Engineer: The target is mitochondrial import inner membrane translocase subunit Tim21, from rosids: MFVAGYKIFNKALKRVQDDAQVRMRVGYPITGYGQESRNRAARQRIPNRIWHDEEGVEHVEVNFYIRGPHGAGKVFAEMFNDQADKQWKYTYLIVQIQAPSQAQLILESYLPSYNAAN

The starting nanobody, numbered sequentially along its chain, is: QVQLQESGGGLVQAGGSLRLSCAASGGTIERMILAWFRQAPGKAREFAAGISFPGDWTDYEDSVKGRFTISRDNAKNTMYLQMNSLKPEDTAVYYCAAEKLRGLEVRFREDDFDYWGKGTQVTVSS

In silico complex, binder last:
């Protein structure tokens, strides 16, 4: 995995591991891995895509699985490097809980949630 | 402002199939949560099928599971509902709906949807 993809994976995983709703559903500690496989090396490979938009802004997409003592899920993240401050910001961070029951959680989005506007 | 337009409704005999389309204009639906709701005569509008972003997560009302399939084609800015093995109780006006991606749990609740189509009639005869 290239350095940018691994960096974004680590950021997304930490945010997921620290999320109360995710912890409530899958438990803690939460482990992240890249693929469903019996092969440990294959599980550690994190699927990612790196691209630049029309303005030259770097984007990184990662997806990976999570597992905790009580459940499991899949994480989808995209971040971009904001040219104004050179900081990585989320386009989205979404957790699809697969066990013990299905749910989709939107942890981050580029446009802040309605709850902030209430 | 996203505008949604349903098509593909009509009259069909029980056991038949229809494919509904929901075309979007005025904005993209690519990163939106999408759903079909339906309203039978004299009843409240109810969730039928939903598809979220990313596009692999789907959910269905129990009475349509295995018979209906929701999908999206982001290149055509269009959502579909394939309806197979239709029954008279599937008779309803079918509405497509879209919701912006927000920091909330996705539950396909009617009140969370931002954009609605005008509906298309599906009538299933015995």
């Amino acid at each position: 995995m290239f350095v940018a993809g691994y960096k974004i994976f680590n950021k997304a995983l930490k945010r997921v591991q620290d999320d109360a709703q995710v912890r409530m559903r899958v438990g803690y500690p939460i482990t992240g891995y890249g693929q469903e496989s019996r092969n440990r090396a294959a599980r550690q490979r994190i699927p990612n895509r790196i691209w630049h938009d029309e303005e030259g802004v770097e984007h990184v997409e990662v997806n990976f699985y999570i597992r905790g003592p009580h459940g499991a899920g899949k994480v989808f993240a995209e971040m971009f490097n904001d040219q104004a401050d050179k900081q990585w910001k989320y386009t989205y961070l979404i957790v699809q809980i697969q066990a013990p029951s299905q749910a989709q959680l939107i942890l981050e989005s580029y446009l802040p949630s309605y709850n902030a506007a209430n | 402002q996203v505008q949604l337009q349903e098509s593909g409704g009509g009259l069909v005999q029980a056991g038949g199939s229809l494919r509904l389309s929901c075309a979007a204009s005025g904005g993209t639906i690519e990163r939106m949560i999408l759903a079909w709701f339906r309203q039978a005569p004299g009843k409240a509008r109810e969730f039928a099928a939903g598809i979220s972003f990313p596009g692999d997560w789907t959910d269905y009302e129990d009475s349509v599971k295995g018979r209906f399939t929701i999908s999206r084609d982001n290149a055509k800015n269009t959502m579909y509902l394939q309806m197979n093995s239709l029954k008279p109780e599937d008779t309803a006006v079918y509405y497509c709906a879209a919701e912006k991606l927000r920091g909330l749990e996705v539950r396909f609740r009617e009140d969370d949807f931002d954009y609605w189509g005008k509906g298309t009639q599906v009538t299933v005869s015995s």

Analyst: All structures and changes in binding here are predicted, not measured.

Engineer: Rate W57L/E105H as a modification to the nanobody's binding.

Analyst: Harmful, the prediction says. Binder W57 in CDR2 lies against target Q96, Q102, A103 and Q104, while E105 in CDR3 forms a salt bridge with target R25 and touches L105. The variant gives up an aromatic ring and a negative charge, and cannot be placed reliably. Either loss could matter. The starting design remains the running best.

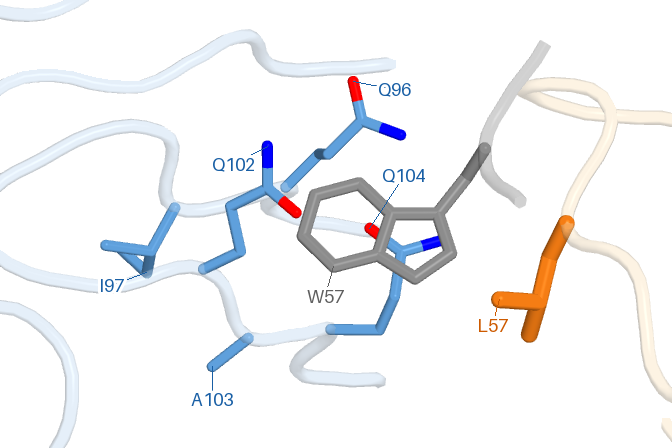
W57L beside target Q96, I97, Q102, A103 and Q104, with the old side chain gray, the new one orange and target residues blue. Throughout, dashed lines are the polar contacts of just the one model drawn; the text counts only contacts that most of the models share.

Engineer: Does G103V make a better or a worse binder?

Analyst: A better one, as modelled, so it becomes the running best. The CDR3 glycine only grazes target I106 and S109, whereas valine rests against L107 and E108. A small nonpolar side chain probably covers a piece of the target strand that glycine leaves unused.

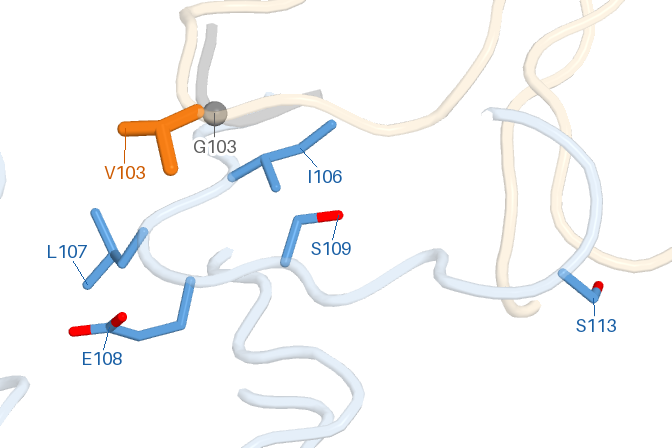
G103V with target I106, L107, E108, S109 and S113.

Engineer: Evaluate the effect of W57Y on affinity.

Analyst: Predicted affinity increases, and the swap is kept. Tryptophan in the running best meets target Q96, A103 and Q104; tyrosine meets Q102, A103 and Q104. The smaller ring may fit this patch better. Binder R107 also no longer sits near the similarly charged target R25, though that need not explain the gain.

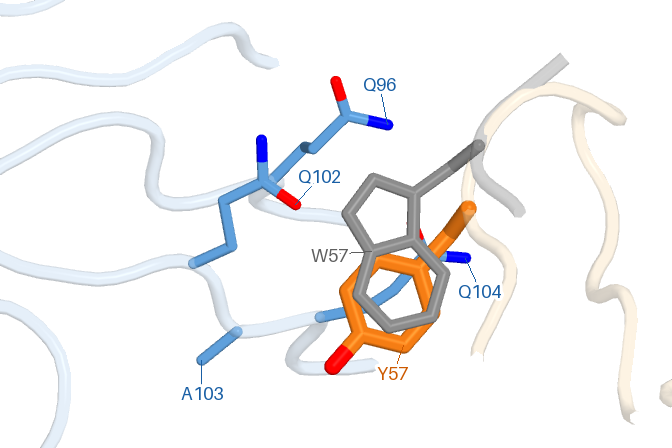
W57Y with target Q96, Q102, A103 and Q104.

Engineer: How do you rate K100M?

Analyst: Most likely neutral for predicted binding, so it is not carried forward. The CDR3 lysine hardly reaches target L111, and methionine settles against it. However, binder L101 loses contact with target Y92, and binder R107 is back near target R25. These changes may cancel, or each may matter little.

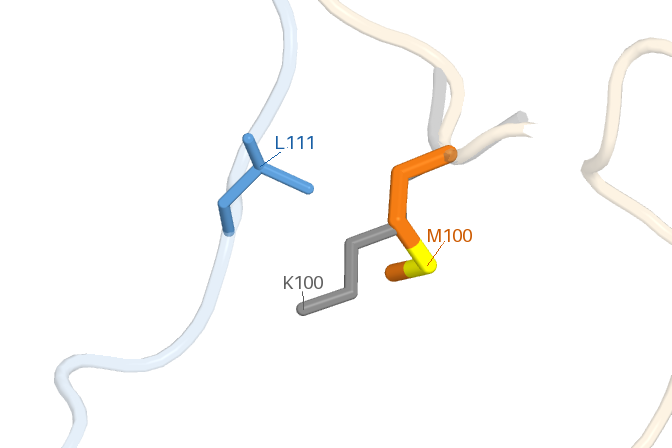
K100M beside target L111.

Engineer: Is the binder better or worse with R31Q/P54V?

Analyst: Far worse in the prediction. Binder R31 in CDR1 pairs with target E78, and P54 in CDR2 sits against target F76. Glutamine cannot supply the charge, and valine lacks proline's restraint on the loop. With no dependable pose for the variant, either remains a possible cause.

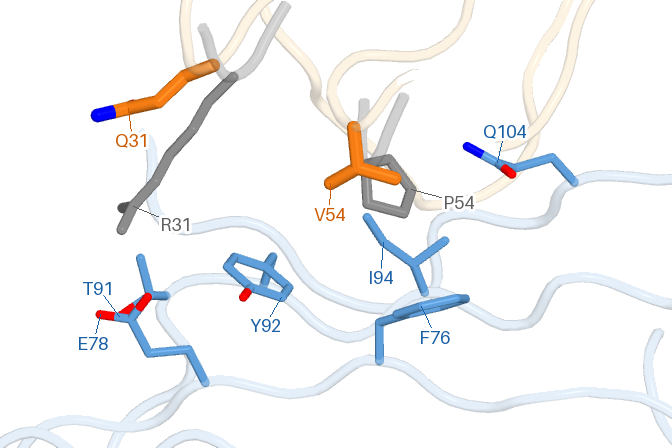
R31Q/P54V laid onto the earlier pose, with target F76, E78, T91, Y92, I94 and Q104.

Engineer: What does Y57H do to affinity?

Analyst: Computed affinity falls sharply. Tyrosine covers target Q102, A103 and Q104, but with histidine the nanobody finds no convincing placement. This lone swap shows that position 57 is sensitive. Histidine is aromatic too, but presumably too small or too polar to cover that surface.

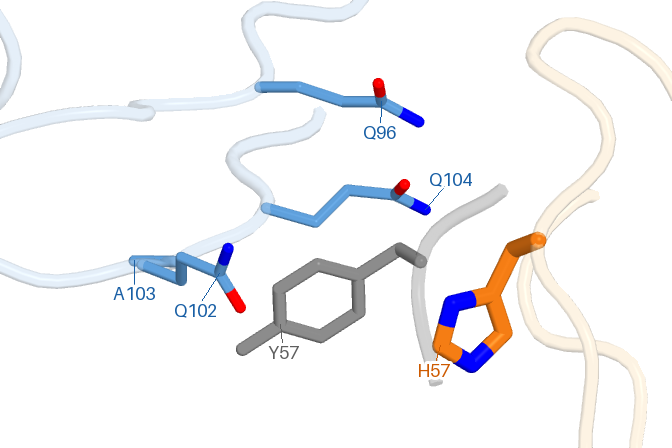
Y57H with target Q96, Q102, A103 and Q104.

Engineer: Rate D56L/L101V for its effect on binding.

Analyst: Very harmful, by the prediction. Binder D56 only brushes target Q96. Binder L101 does much more, nestling against target Y92, I94 and I106 and making a backbone hydrogen bond to S109. The variant's pose is uncertain. Shortening the leucine is the more obvious suspect, though this step cannot separate the swaps.

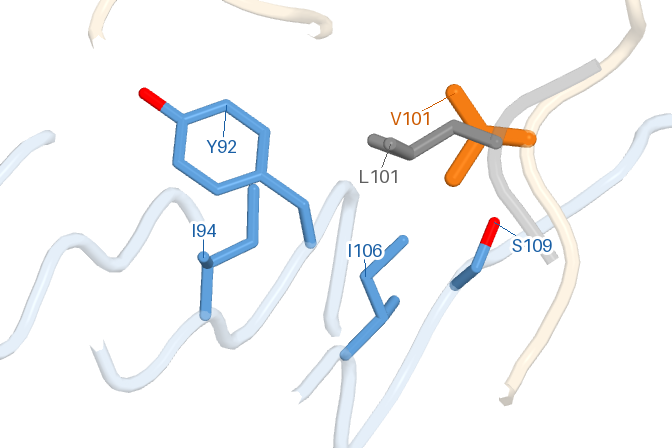
L101V with target Y92, I94, I106 and S109.

Engineer: Would P54Y/Y57Q give a better or a worse binder?

Analyst: A much worse one is expected. Binder P54 touches target F76, and Y57 lies over target Q102, A103 and Q104; afterwards no trustworthy arrangement emerges. Tyrosine may be too bulky for the proline's place, and flexible glutamine offers no broad ring at 57. Both could contribute.

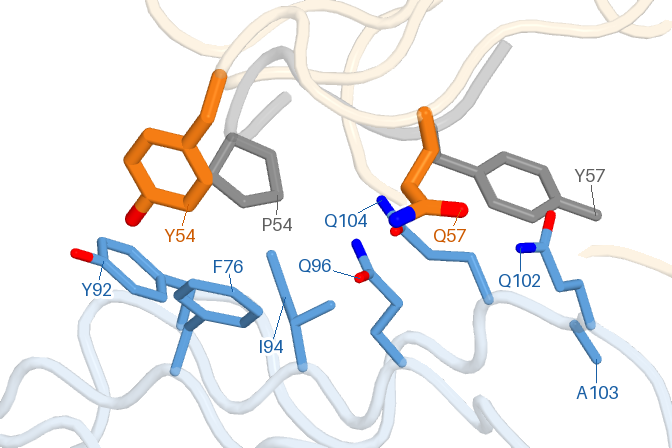
P54Y/Y57Q laid onto the earlier pose, with target F76, Y92, I94, Q96, Q102, A103 and Q104.

Engineer: Evaluate the effect of V103D/E105V on affinity.

Analyst: Modelled affinity decreases greatly. Aspartate at 103 still touches target L107 but loses E108, whose negative charge may repel it. Valine at 105 still touches target L105 but cannot form the salt bridge to R25. Binder L101 also loses target Y92. Both swaps plausibly worsen the charge match, in unknown shares.

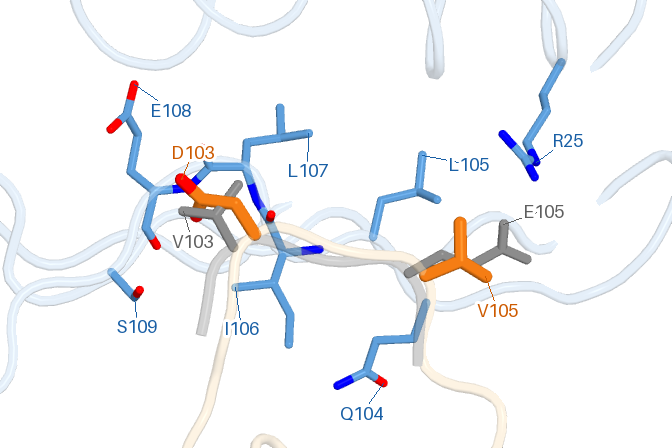
V103D/E105V with target R25 and Q104 through S109.

Engineer: What is your rating of P54A/R102T?

Analyst: Strongly harmful to predicted binding. Binder P54 leans on target F76, while R102 only skims target I106 and S109. The variant has no reliable pose to inspect. Losing the proline's rigid ring might loosen CDR2, but the arginine could matter in ways its contacts do not show.

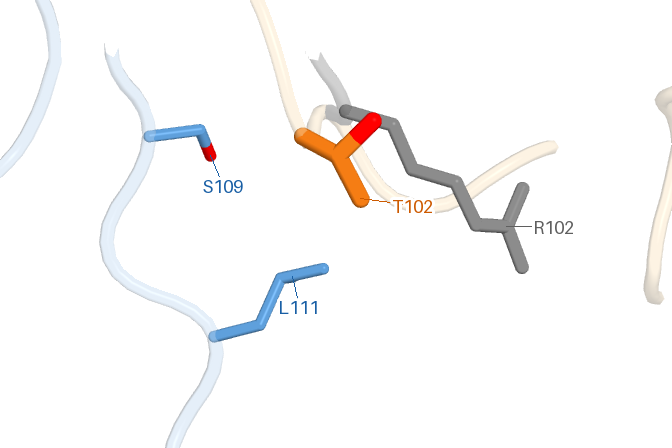
R102T laid onto the earlier pose, with target S109 and L111.

Engineer: Does L101F turn this into a better or a worse binder?

Analyst: A far worse one, as computed. Leucine fits against target Y92, I94 and I106, with a backbone hydrogen bond to S109, whereas phenylalanine leaves the placement unresolved. Both are hydrophobic, so shape is the likely problem: a larger, flat ring may not fit there.

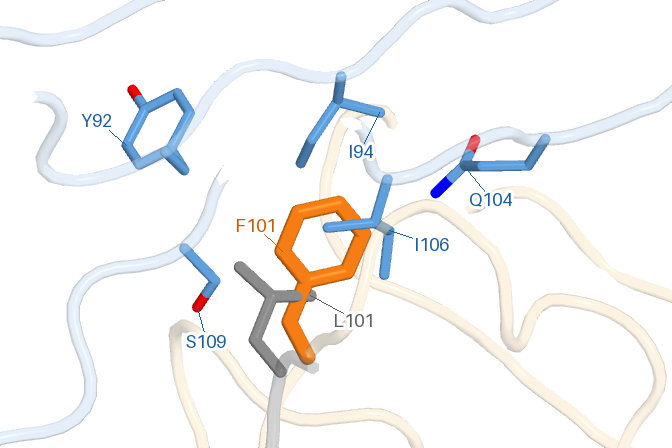
L101F laid onto the earlier pose, with target Y92, I94, Q104, I106 and S109.

Engineer: How does S52D affect affinity?

Analyst: Predicted affinity drops steeply. The CDR2 serine hydrogen-bonds to target Q104, and the aspartate variant has no well-defined pose. Binder F53, Y57 and V106 also gather around that glutamine, so a charged group may be hard to accommodate or keep hydrated.

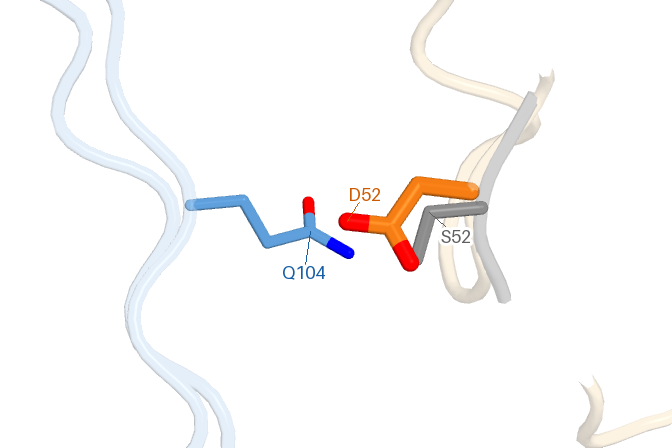
S52D laid onto the earlier pose, with target Q104.

Engineer: Rate F53Y/E105Y as a modification.

Analyst: Very harmful in the prediction, and the pose shifts. Binder F53 gives up packing with target Y92 and I94 and a backbone hydrogen bond to Q104; as tyrosine it hydrogen-bonds to target E61. Position 105 trades target R25 and L105 for I106. Binder S52 loses target Q104, and Y57 loses Q102 and A103. Binder R31 now meets target W51 and E61, close to the positive R49. The new contacts apparently do not repay those lost.

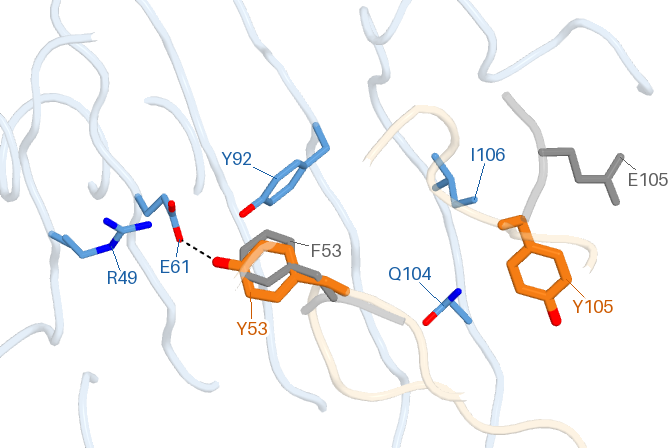
F53Y/E105Y with the old binder laid onto the new pose, showing target R49, E61, Y92, Q104 and I106.

Engineer: Is L101V on its own better or worse?

Analyst: Far worse, as modelled. The nanobody takes a different pose, in which valine merely grazes target L111, without leucine's contacts to Y92, I94, I106 and S109. This swap therefore does harm without D56L. With phenylalanine also failing, the site seems to need leucine's particular reach and shape.

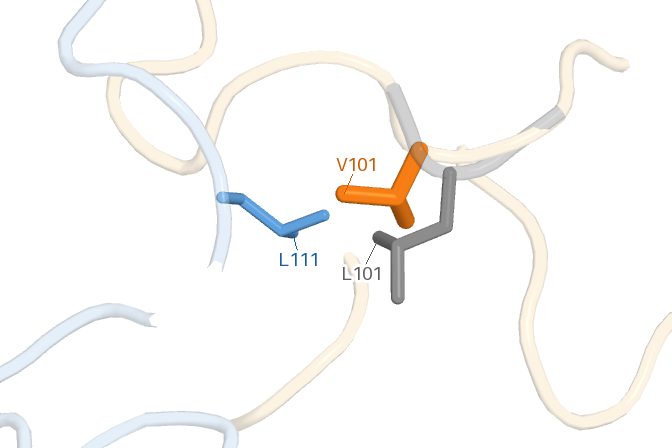
L101V with the old binder laid onto the new pose, showing target L111.

Engineer: Evaluate what K100R/L104G does to affinity.

Analyst: Computed affinity increases, and both swaps join G103V and W57Y in the running best. Binder K100 brushes target L111, while arginine has no steady partner. Glycine at 104 retains leucine's backbone-to-backbone hydrogen bond with target I106, and binder L101 loses target Y92. These contacts do not explain the gain. Glycine might let the loop bend more comfortably, but neither swap is isolated.

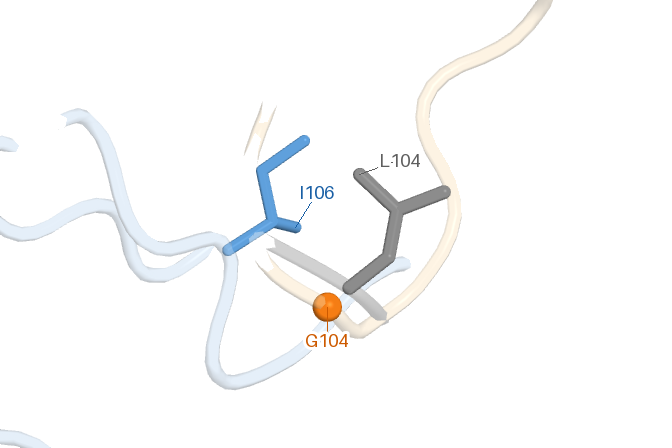
L104G beside target I106.

Engineer: How would you rate S52P/Y57F?

Analyst: Neutral, the prediction suggests, so the running best stands. Proline replaces serine's hydrogen bond to target Q104 with packing. Phenylalanine keeps target Q102, A103 and Q104 and adds Q96 and I97, while binder P54 gains a backbone hydrogen bond to Q96. Neither hydroxyl seems indispensable in this combination, perhaps because the new contacts compensate.

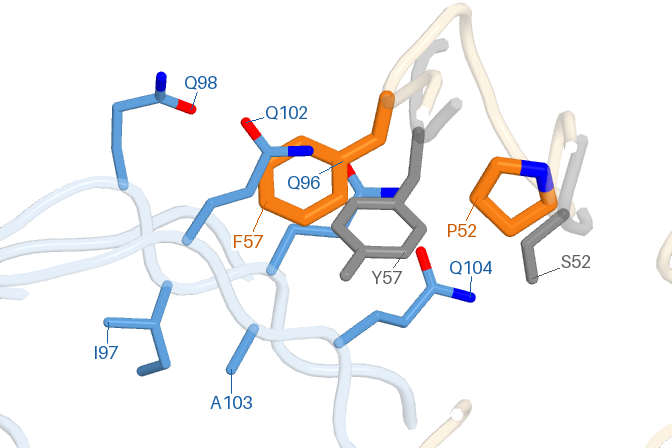
S52P/Y57F with target Q96, I97, Q98, Q102, A103 and Q104.

Engineer: Does R31T/G104V make the binder better or worse?

Analyst: Much worse, by the prediction. Threonine at 31 loses the salt bridge to target E78 and finds no lasting contact. Valine at 104 keeps the backbone bond with target I106, and binder R107 again approaches target R25. The missing charge pair is a plausible cause, though valine's branching near the backbone could also strain the loop.

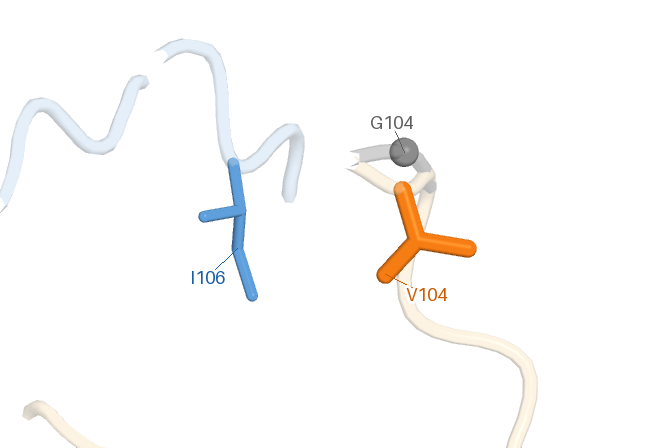
G104V beside target I106.

Engineer: What is the effect of R102I/V106H on affinity?

Analyst: Expected affinity decreases sharply. Position 102 hardly touches the target either way. Histidine at 106 keeps the backbone bond with target Q104 but loses valine's packing against Q104 and I106. Binder F53 also loses its backbone bond to Q104, and Y57 loses target A103. The larger, polar ring may unsettle neighboring CDR2, although R102I could contribute.

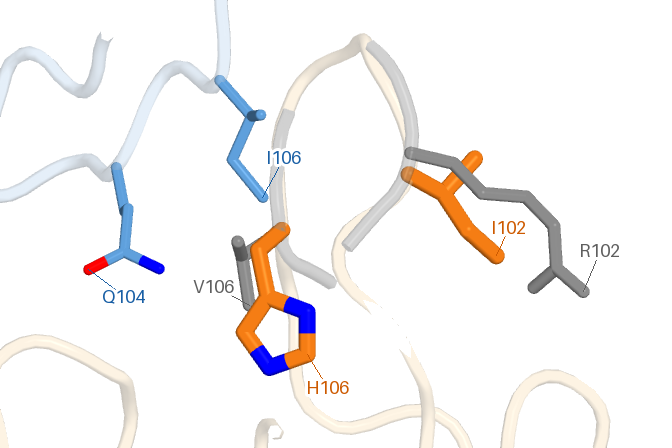
R102I/V106H with target Q104 and I106.

Engineer: Which design is best overall?

Analyst: The one carrying W57Y/K100R/G103V/L104G, which has a confidently modelled interface and is predicted to bind far better than the start: QVQLQESGGGLVQAGGSLRLSCAASGGTIERMILAWFRQAPGKAREFAAGISFPGDYTDYEDSVKGRFTISRDNAKNTMYLQMNSLKPEDTAVYYCAAERLRVGEVRFREDDFDYWGKGTQVTVSS

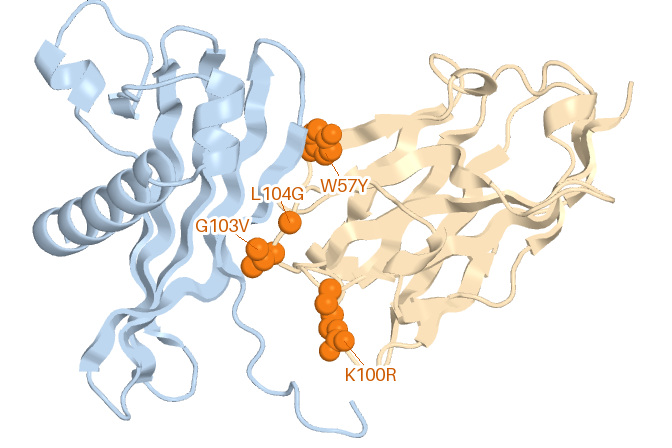
The whole final complex, with the target pale blue, the binder pale orange and the side chains that differ from the start as orange spheres.

Engineer: What does this target want from a binder?

Analyst: The predictions favor a CDR3 running along the target strand, with backbone bonds from binder 104 to target I106 and from binder 106 to target Q104. Those bonds survive in some much poorer variants, so side chains matter too. Favored are leucine at 101 against target I106, valine at 103 against L107 and E108, and valine at 106 against Q104 and I106. Glycine at 104 and arginine at 100 are supported only as a pair.

In CDR2, they favor an aromatic ring at 57 over target Q102 to Q104. Tyrosine beats tryptophan, and phenylalanine is comparable when paired with proline at 52. The best design also keeps S52 bonded to target Q104, F53 on target Y92 and I94, and P54 on target F76 and I94, along with salt bridges from binder R31 to target E78 and binder E105 to target R25. The case for binder positions 31, 53, 54, 105 and 106 rests on contacts and combined swaps, so it is less certain.

The predictions argue most directly against valine or phenylalanine at 101, histidine at 57 and aspartate at 52, and more tentatively against giving up either salt bridge.